The site considered here on RcsF, an Rcs stress response protein from Motilimonas, poses a problem of mixed chemistry. Its strands interleave polar and hydrophobic side chains, and an adjoining loop is rich in acid. An antibody Fv must cover the nonpolar patches without stranding the charges beside them. All structures and outcomes below come from computation, and no affinity has been measured.

Target: MRKTTLLSTCILVSFVSGCSNYRFHSNVDKENFEQYFKPSQVKVYEKAELAELNYIPLTTVEGSVCKQLEHEAKPTFADARTQARLAAADAGANGIIFSSCIETQDEVCIEATLCYGQAIKVAQ

Starting Fv: VH: EVKLVESGGGLVKPGGSLKLSCAASGFTISKYAMSWIRQTPEKRLEWVATINLPIDVIYYPDSVKGRFTISKDNARNTLYLQMSSLRSGDTALYYCTRSLTFMGFFLVWGQGTTVTVSS VL: DVLMTQTPLSLPVSLGDQASISCRSSQSLLYSNGNTNFEWYLQKPGQSPKLLIYKVSNRLSGVPDRFSGSGSGTDFTLKISRVEAEDLGVYYCFQYLNNQATFGSGTKLEIK

Structure prediction before any mutation:
């Protein structure tokens, strides 16, 4: 009875409140959560969308991804764009206009992708 | 071989002007960020200018802003630093450097060229 | 402006000693992508500066494993586990934040 009741109660509590509370307590504090989700706070705009919006240009931002070892994943432009959105968020932006991405390399990064954008703040 | 060679240093009076050059070989400057970094007689290192060539974005510290201009000639694979309104505090060995991103990670340095500002 | 304070300014050692160089920034260097644009450079006598350590703790290829970098936020350390004669020179810390860069004042490593 006691162990059977515990099993049934755990299932119900886990699906409604216990699992949610457990994950939040053990995995994330507020500062880490904000860092993890910062790219989603920055919307990608096309120039045409901005023609009817009020916005302020803030600064140019750069996102980069570096492959140092042959077994590492190939850098993508998508990953570099995610890094640029993070940089825009750090600059106080809620939007970004991407201009270009390039593939490059140096003595440490055997493959790298870089994406550039204009960090902007769009009114309301 | 990846190499940077600076030139154009010399003796100049306060208020004068001087143009430094940095010839790059073994790579194309247009894919990188290029910087000028100077070393004072006291052995302090000071960042002076950066151009991110893929997007032509330029940064200066306040100490040289308005007096120094970084530029490039892609056909000659050469970086320049035009200096004007020179002061005694600008006396230094001027290095040209290459990095992948906006700033830092200076993997390639030249030998430097000396600028002396003295009356 | 980010101020970079290095200590000590001069560090005399015997060969084989451990050396430790400290660098403190006037503000946190942590970026939201988890990176810290903090580096260590060595300038040997008669040479241009050379990168040793990037992003706090990553040794550049060819840098001996007796060099190690550590730290976070505002406090950073370079350690040399067993000093050799070719390690002599001036060590500089470096930071990049908000489109501006600064070097520390330098630490001269010398044999006593």

Binder residues carry H: or L: for the heavy or light chain, each numbered sequentially, and target residues have no prefix. Each round alters the template, the best design so far.

## Round 1: H:N52D

H:N52, in CDR-H2, lies against Y116. When H:N52D is introduced, predicted binding is greatly weakened. No reliable pose emerges, perhaps because the new carboxylate is repelled by nearby E62.

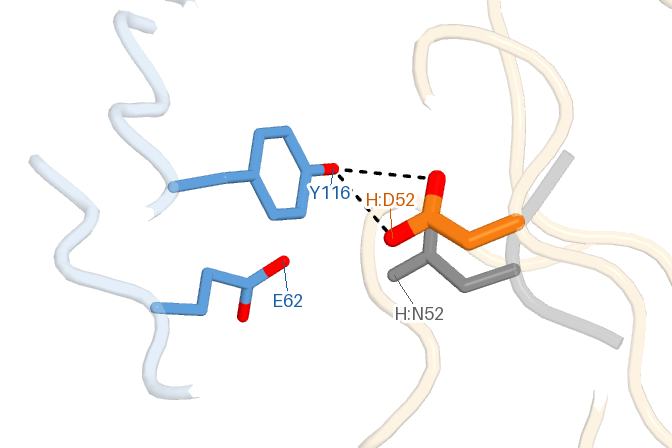
H:N52D beside E62 and Y116, with the old side chain gray, the new one orange and target residues blue. These views use one predicted model apiece and draw its polar contacts as dashes; only those that persist from model to model count as bonds in the text.

## Round 2: H:V57T

H:V57, also in CDR-H2, rests on T60. Predicted affinity for H:V57T goes down. The threonine finds no lasting partner and the pose shifts, suggesting that a hydroxyl substitutes poorly for a methyl here.

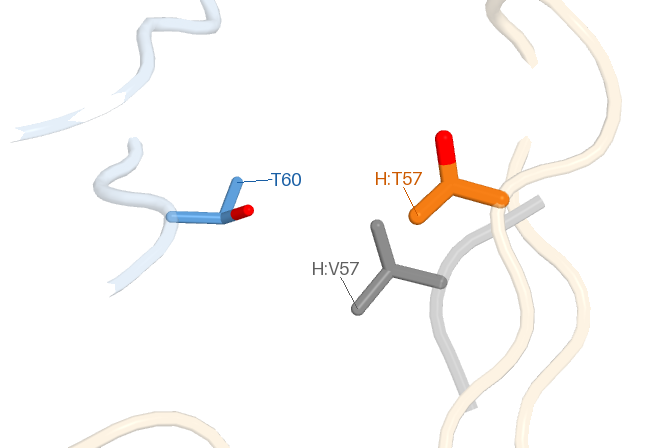
H:V57T near T60.

## Round 3: H:Y32F

In CDR-H1, H:Y32 hydrogen-bonds to the Q105 backbone. For H:Y32F, we would expect binding on par with the template's. Phenylalanine only grazes Q105 and D106, so the hydrogen bond appears dispensable while the ring remains.

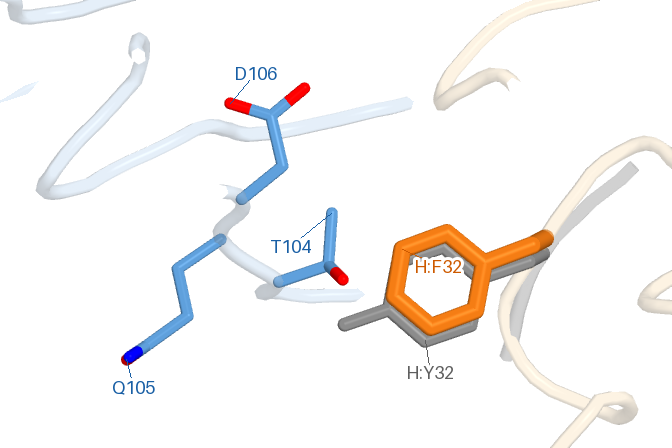
H:Y32F with T104, Q105 and D106.

## Round 4: H:R98N + H:F102H

In CDR-H3, H:R98 forms a salt bridge with E107, while H:F102 leans on E62 and bonds to it through the backbone. Together, the changes seem to hurt predicted binding severely. The model finds no dependable pose. Losing the charge pair is a plausible cause, but the two effects cannot be separated.

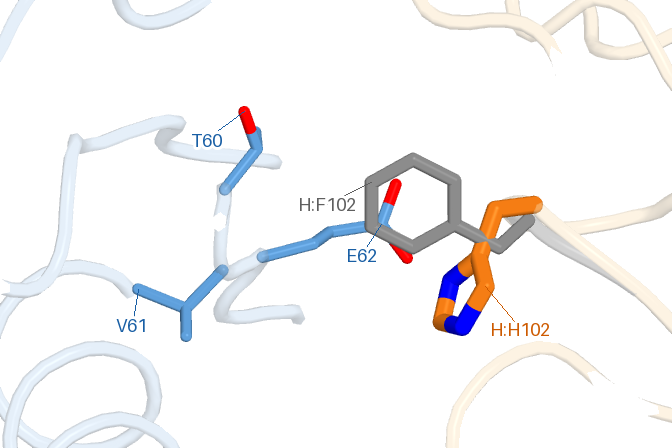
H:F102H, laid onto the earlier design's pose, with T60, V61 and E62.

## Round 5: H:F105R

H:F105, in CDR-H3, sits against V108. Once H:F105R is in the sequence, predicted affinity is higher, and the variant becomes the template. Arginine keeps the V108 contact, and its positive charge probably complements the neighbouring D106 and E107.

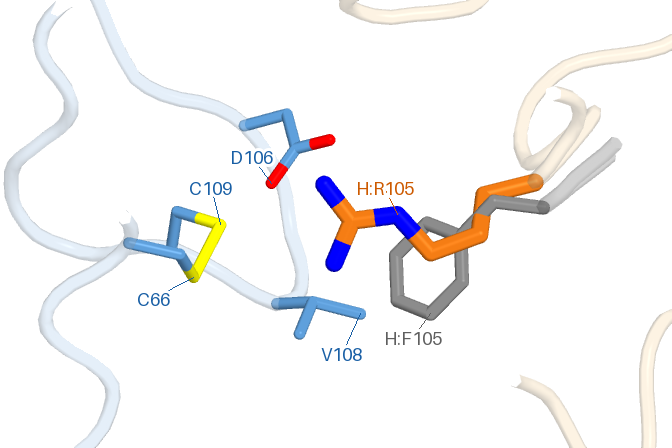
H:F105R with C66, D106, V108 and C109.

## Round 6: H:F102V

In this template, H:F102 only brushes E62. Modelled binding with H:F102V improves, and the change is kept. Valine makes a backbone hydrogen bond to E62, although H:N52 leaves Y116. A smaller side chain may let the main chain settle against the glutamate.

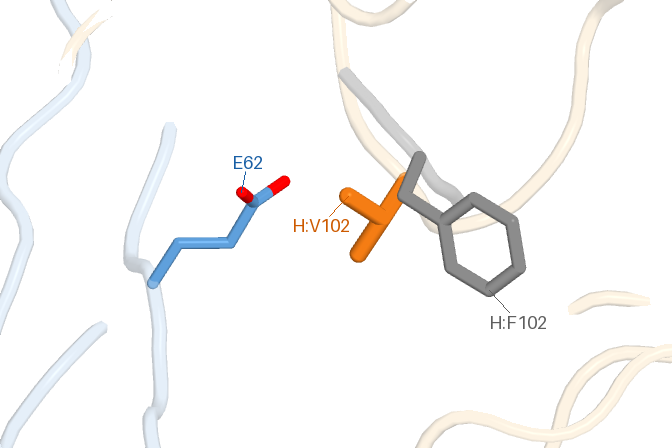
H:F102V beside E62.

## Round 7: H:L100V

H:L100, in CDR-H3, nestles among T104, D106, C109 and L114. When H:L100V is introduced, predicted binding is sharply weakened. Valine misses C109 and H:R105 loses V108, though H:N52 regains Y116. Leucine's extra reach is probably needed to fill this patch.

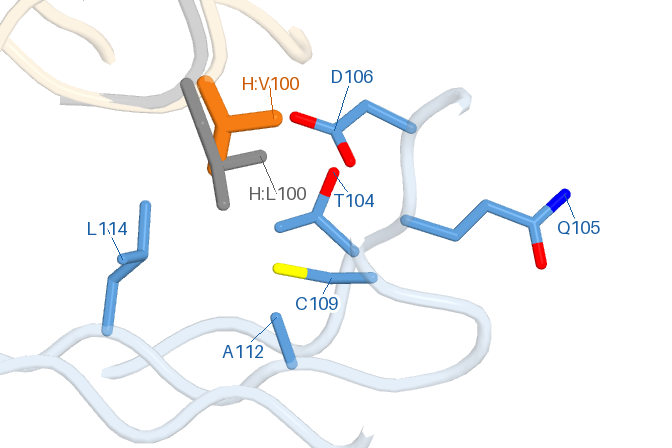
H:L100V among T104, Q105, D106, C109, A112 and L114.

## Round 8: H:Y59D

H:Y59, in CDR-H2, has only glancing contact with T60. Predicted affinity for H:Y59D goes down. Aspartate has no stable partner, and several contacts vanish elsewhere: H:N52 and H:M103 with E62, and H:L100 with L114. The tyrosine may support the surrounding loops.

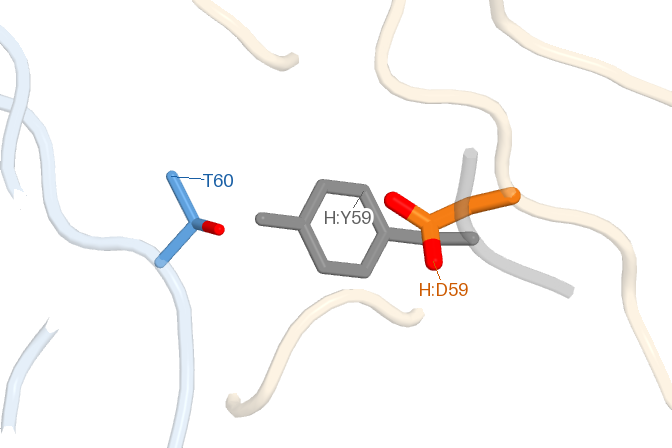
H:Y59D near T60.

## Round 9: H:L107I + L:Y31L

H:L107, in CDR-H3, touches D106, E107 and V108, while L:Y31, in CDR-L1, skims D90. For the pair, we would expect stronger binding, and both changes enter the template. Isoleucine contacts only E107, and leucine still skims D90. H:L100 gains A112 as H:M103 loses E62. Better seating of H:L100 could explain the gain, but neither change can be credited alone.

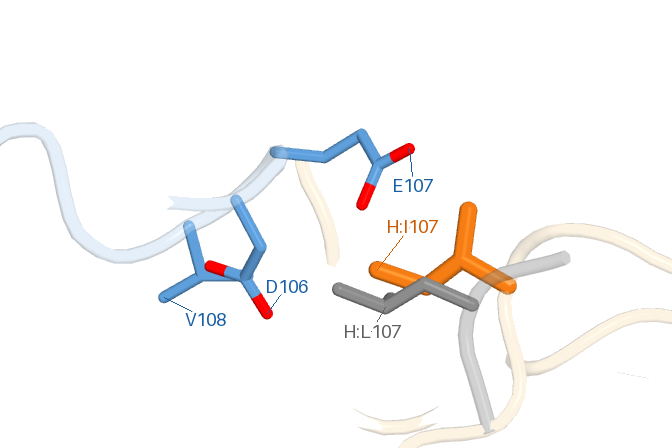
H:L107I with D106, E107 and V108.

## Round 10: L:N33S

L:N33, in CDR-L1, hydrogen-bonds to the helical residue Q83. The L:N33S change seems to do little to predicted binding, and the template stands. Serine merely brushes Q83 and L86, implying that the bond contributes little.

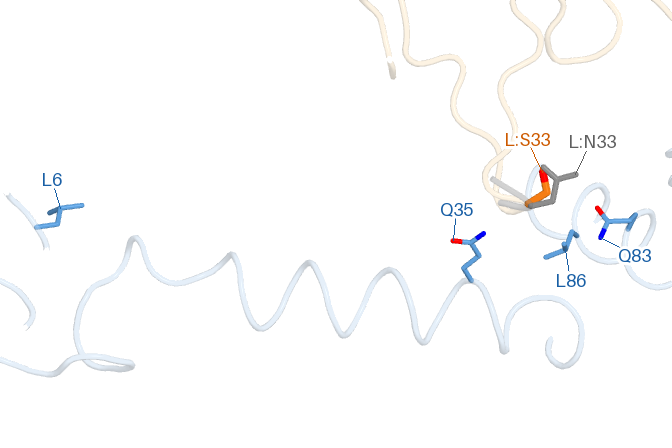
L:N33S with target residues L6, Q35, Q83 and L86.

## Round 11: H:Y59I

H:Y59 still lies at the fringe of T60. Once H:Y59I is in the sequence, predicted affinity is lower. Isoleucine makes no persistent contact, and H:L100 loses A112 while H:M103 recovers E62. Since acidic and aliphatic replacements both fare worse, the tyrosine itself seems to matter, probably indirectly.

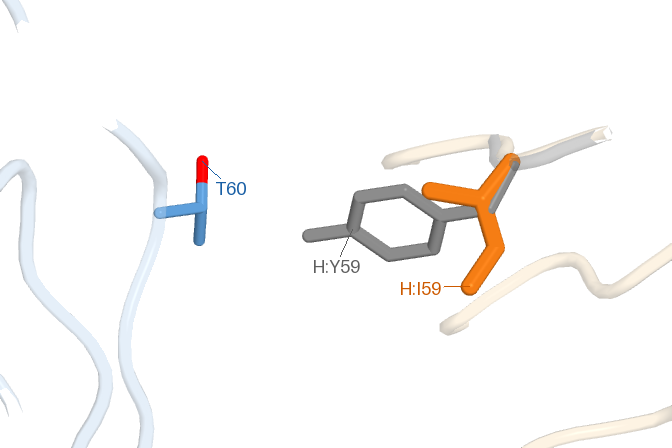
H:Y59I near T60.

## Round 12: H:V102T

H:V102 lies against E62 and bonds to it through the backbone. Modelled binding with H:V102T holds, and valine stays. Threonine keeps the backbone bond and adds a side-chain bond, whose benefit may be offset by the cost of desolvating the hydroxyl.

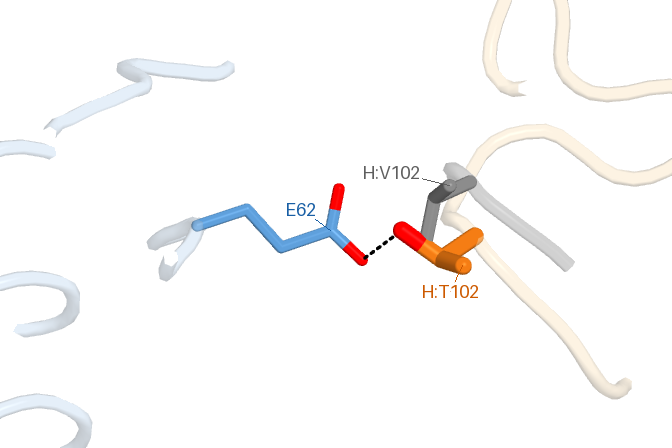
H:V102T beside E62.

## Round 13: H:K31I + H:P54R

H:K31, in CDR-H1, grazes I102 and T104, and H:P54, in CDR-H2, covers I102 and Y116. When both changes are introduced, predicted binding is weakened. Isoleucine grazes only T104. Arginine contacts L114 and Y116, and both it and H:N52 hydrogen-bond to Y116, but H:L100 loses A112 and L114. Arginine may displace the leucine, although neither change is isolated.

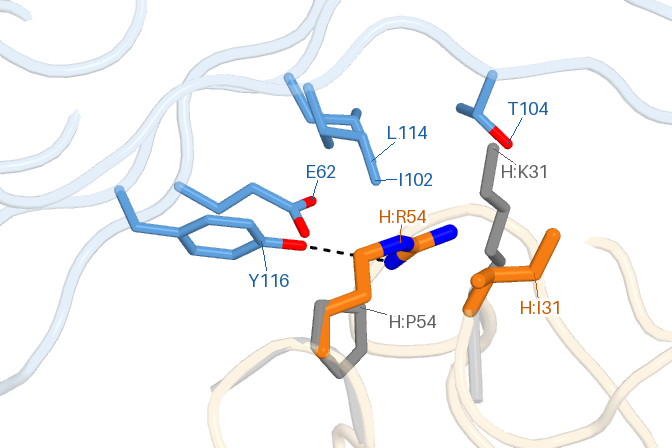
H:P54R + H:K31I, with the old binder laid onto the new pose, near E62, I102, T104, L114 and Y116.

## Round 14: L:L31W

L:L31 makes marginal contact with D90. Predicted affinity for L:L31W goes down. Tryptophan's contact is equally faint, and H:L100 loses A112. The local contacts do not explain the decline.

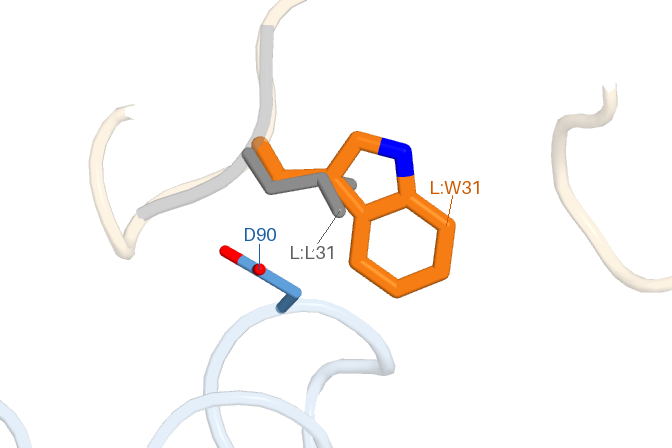
L:L31W near D90.

## Round 15: H:Y32R

H:Y32 retains its bond to the Q105 backbone. For H:Y32R, we would expect far weaker binding. Arginine preserves that bond and H:V57 returns to T60, yet H:L100 loses T104, Q105 and C109. Given the tolerance of phenylalanine, an aromatic ring here probably helps position H:L100.

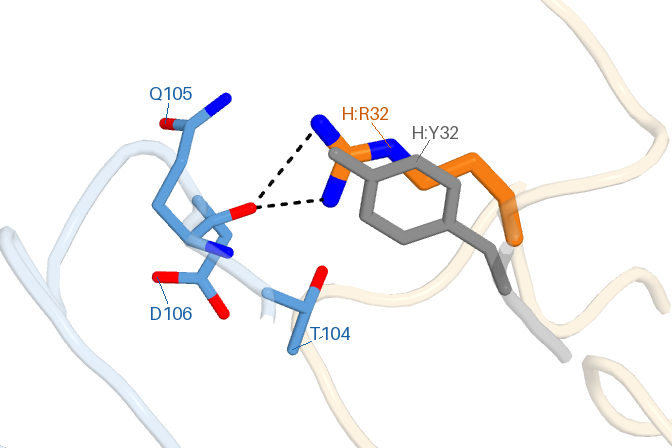
H:Y32R with T104, Q105 and D106.

## Round 16: H:R105Y + L:N33D

H:R105 now forms a salt bridge with D106 while resting on V108, and L:N33 bonds to Q83. The combination seems to hurt predicted binding. Tyrosine touches D106 and V108 but replaces the salt bridge with a hydrogen bond, and aspartate only skirts Q35, Q83 and L86. L:L60 takes over from L:Y54 at V108, and H:L100 loses A112. The shift toward negative charge may suit this acidic site poorly, though either change could be responsible.

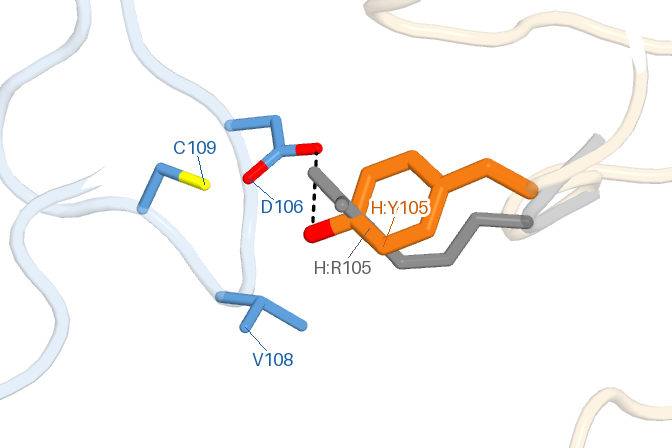
H:R105Y with D106, V108 and C109.

## Round 17: L:G34F

L:G34, in CDR-L1, has no consistent contact with the target. Once L:G34F is in the sequence, predicted affinity is essentially unchanged, and glycine stays. The ring reaches Q35, but this peripheral contact apparently adds little.

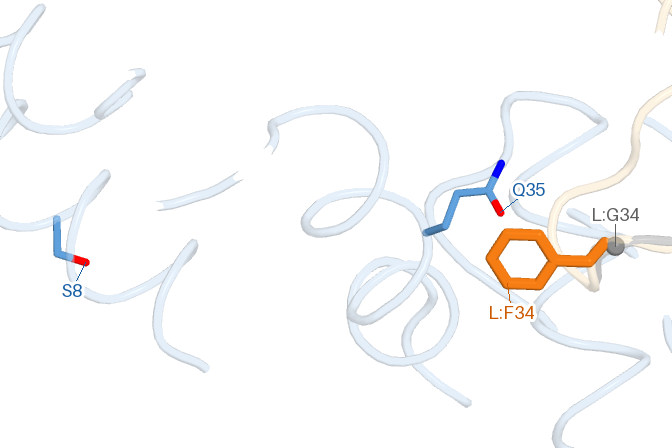
L:G34F with S8 and Q35.

## What the site favors

The best design is the round 9 template, carrying H:F105R + H:F102V + H:L107I + L:Y31L. It is predicted to bind far better than the starting Fv, with a confidently modelled interface.

Final Fv: VH: EVKLVESGGGLVKPGGSLKLSCAASGFTISKYAMSWIRQTPEKRLEWVATINLPIDVIYYPDSVKGRFTISKDNARNTLYLQMSSLRSGDTALYYCTRSLTVMGRFIVWGQGTTVTVSS VL: DVLMTQTPLSLPVSLGDQASISCRSSQSLLLSNGNTNFEWYLQKPGQSPKLLIYKVSNRLSGVPDRFSGSGSGTDFTLKISRVEAEDLGVYYCFQYLNNQATFGSGTKLEIK

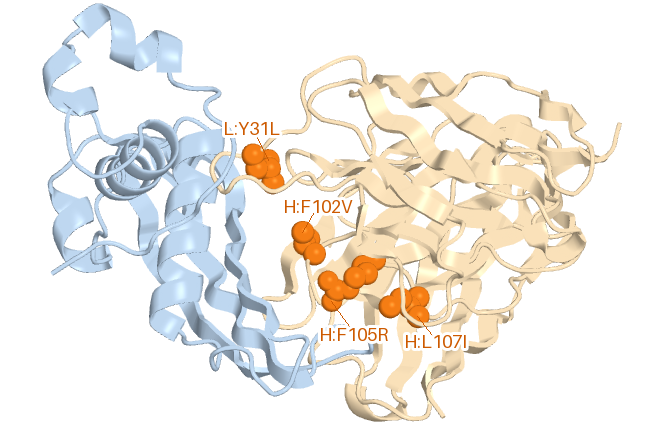
The final complex, with the target pale blue, the binder pale orange and side chains that differ from the start as orange spheres.

The predictions favor an interface centred on CDR-H3. Leucine at H:100 spans T104, Q105, D106, C109, A112 and L114, apparently supported by an aromatic ring at H:32. Arginines at H:98 and H:105 meet E107 and D106, although the first is only tested in combination. A small branched residue at H:102, valine or threonine, suits the backbone bond to E62.

In CDR-H2, the models favor neutral asparagine at H:52, valine at H:57 and tyrosine at H:59, with H:P54 and H:I55 covering the I102 and Y116 patch. L:S32 bonds to K38 and D90, while L:33 and L:34 tolerate some variation. The predictions argue against acids at H:52 or H:59, a shorter side chain at H:100, arginine at H:32 and tryptophan at L:31. Added peripheral contacts and hydrogen bonds appear to count for less than a well-seated H:L100 and complementary charge along the acidic loop.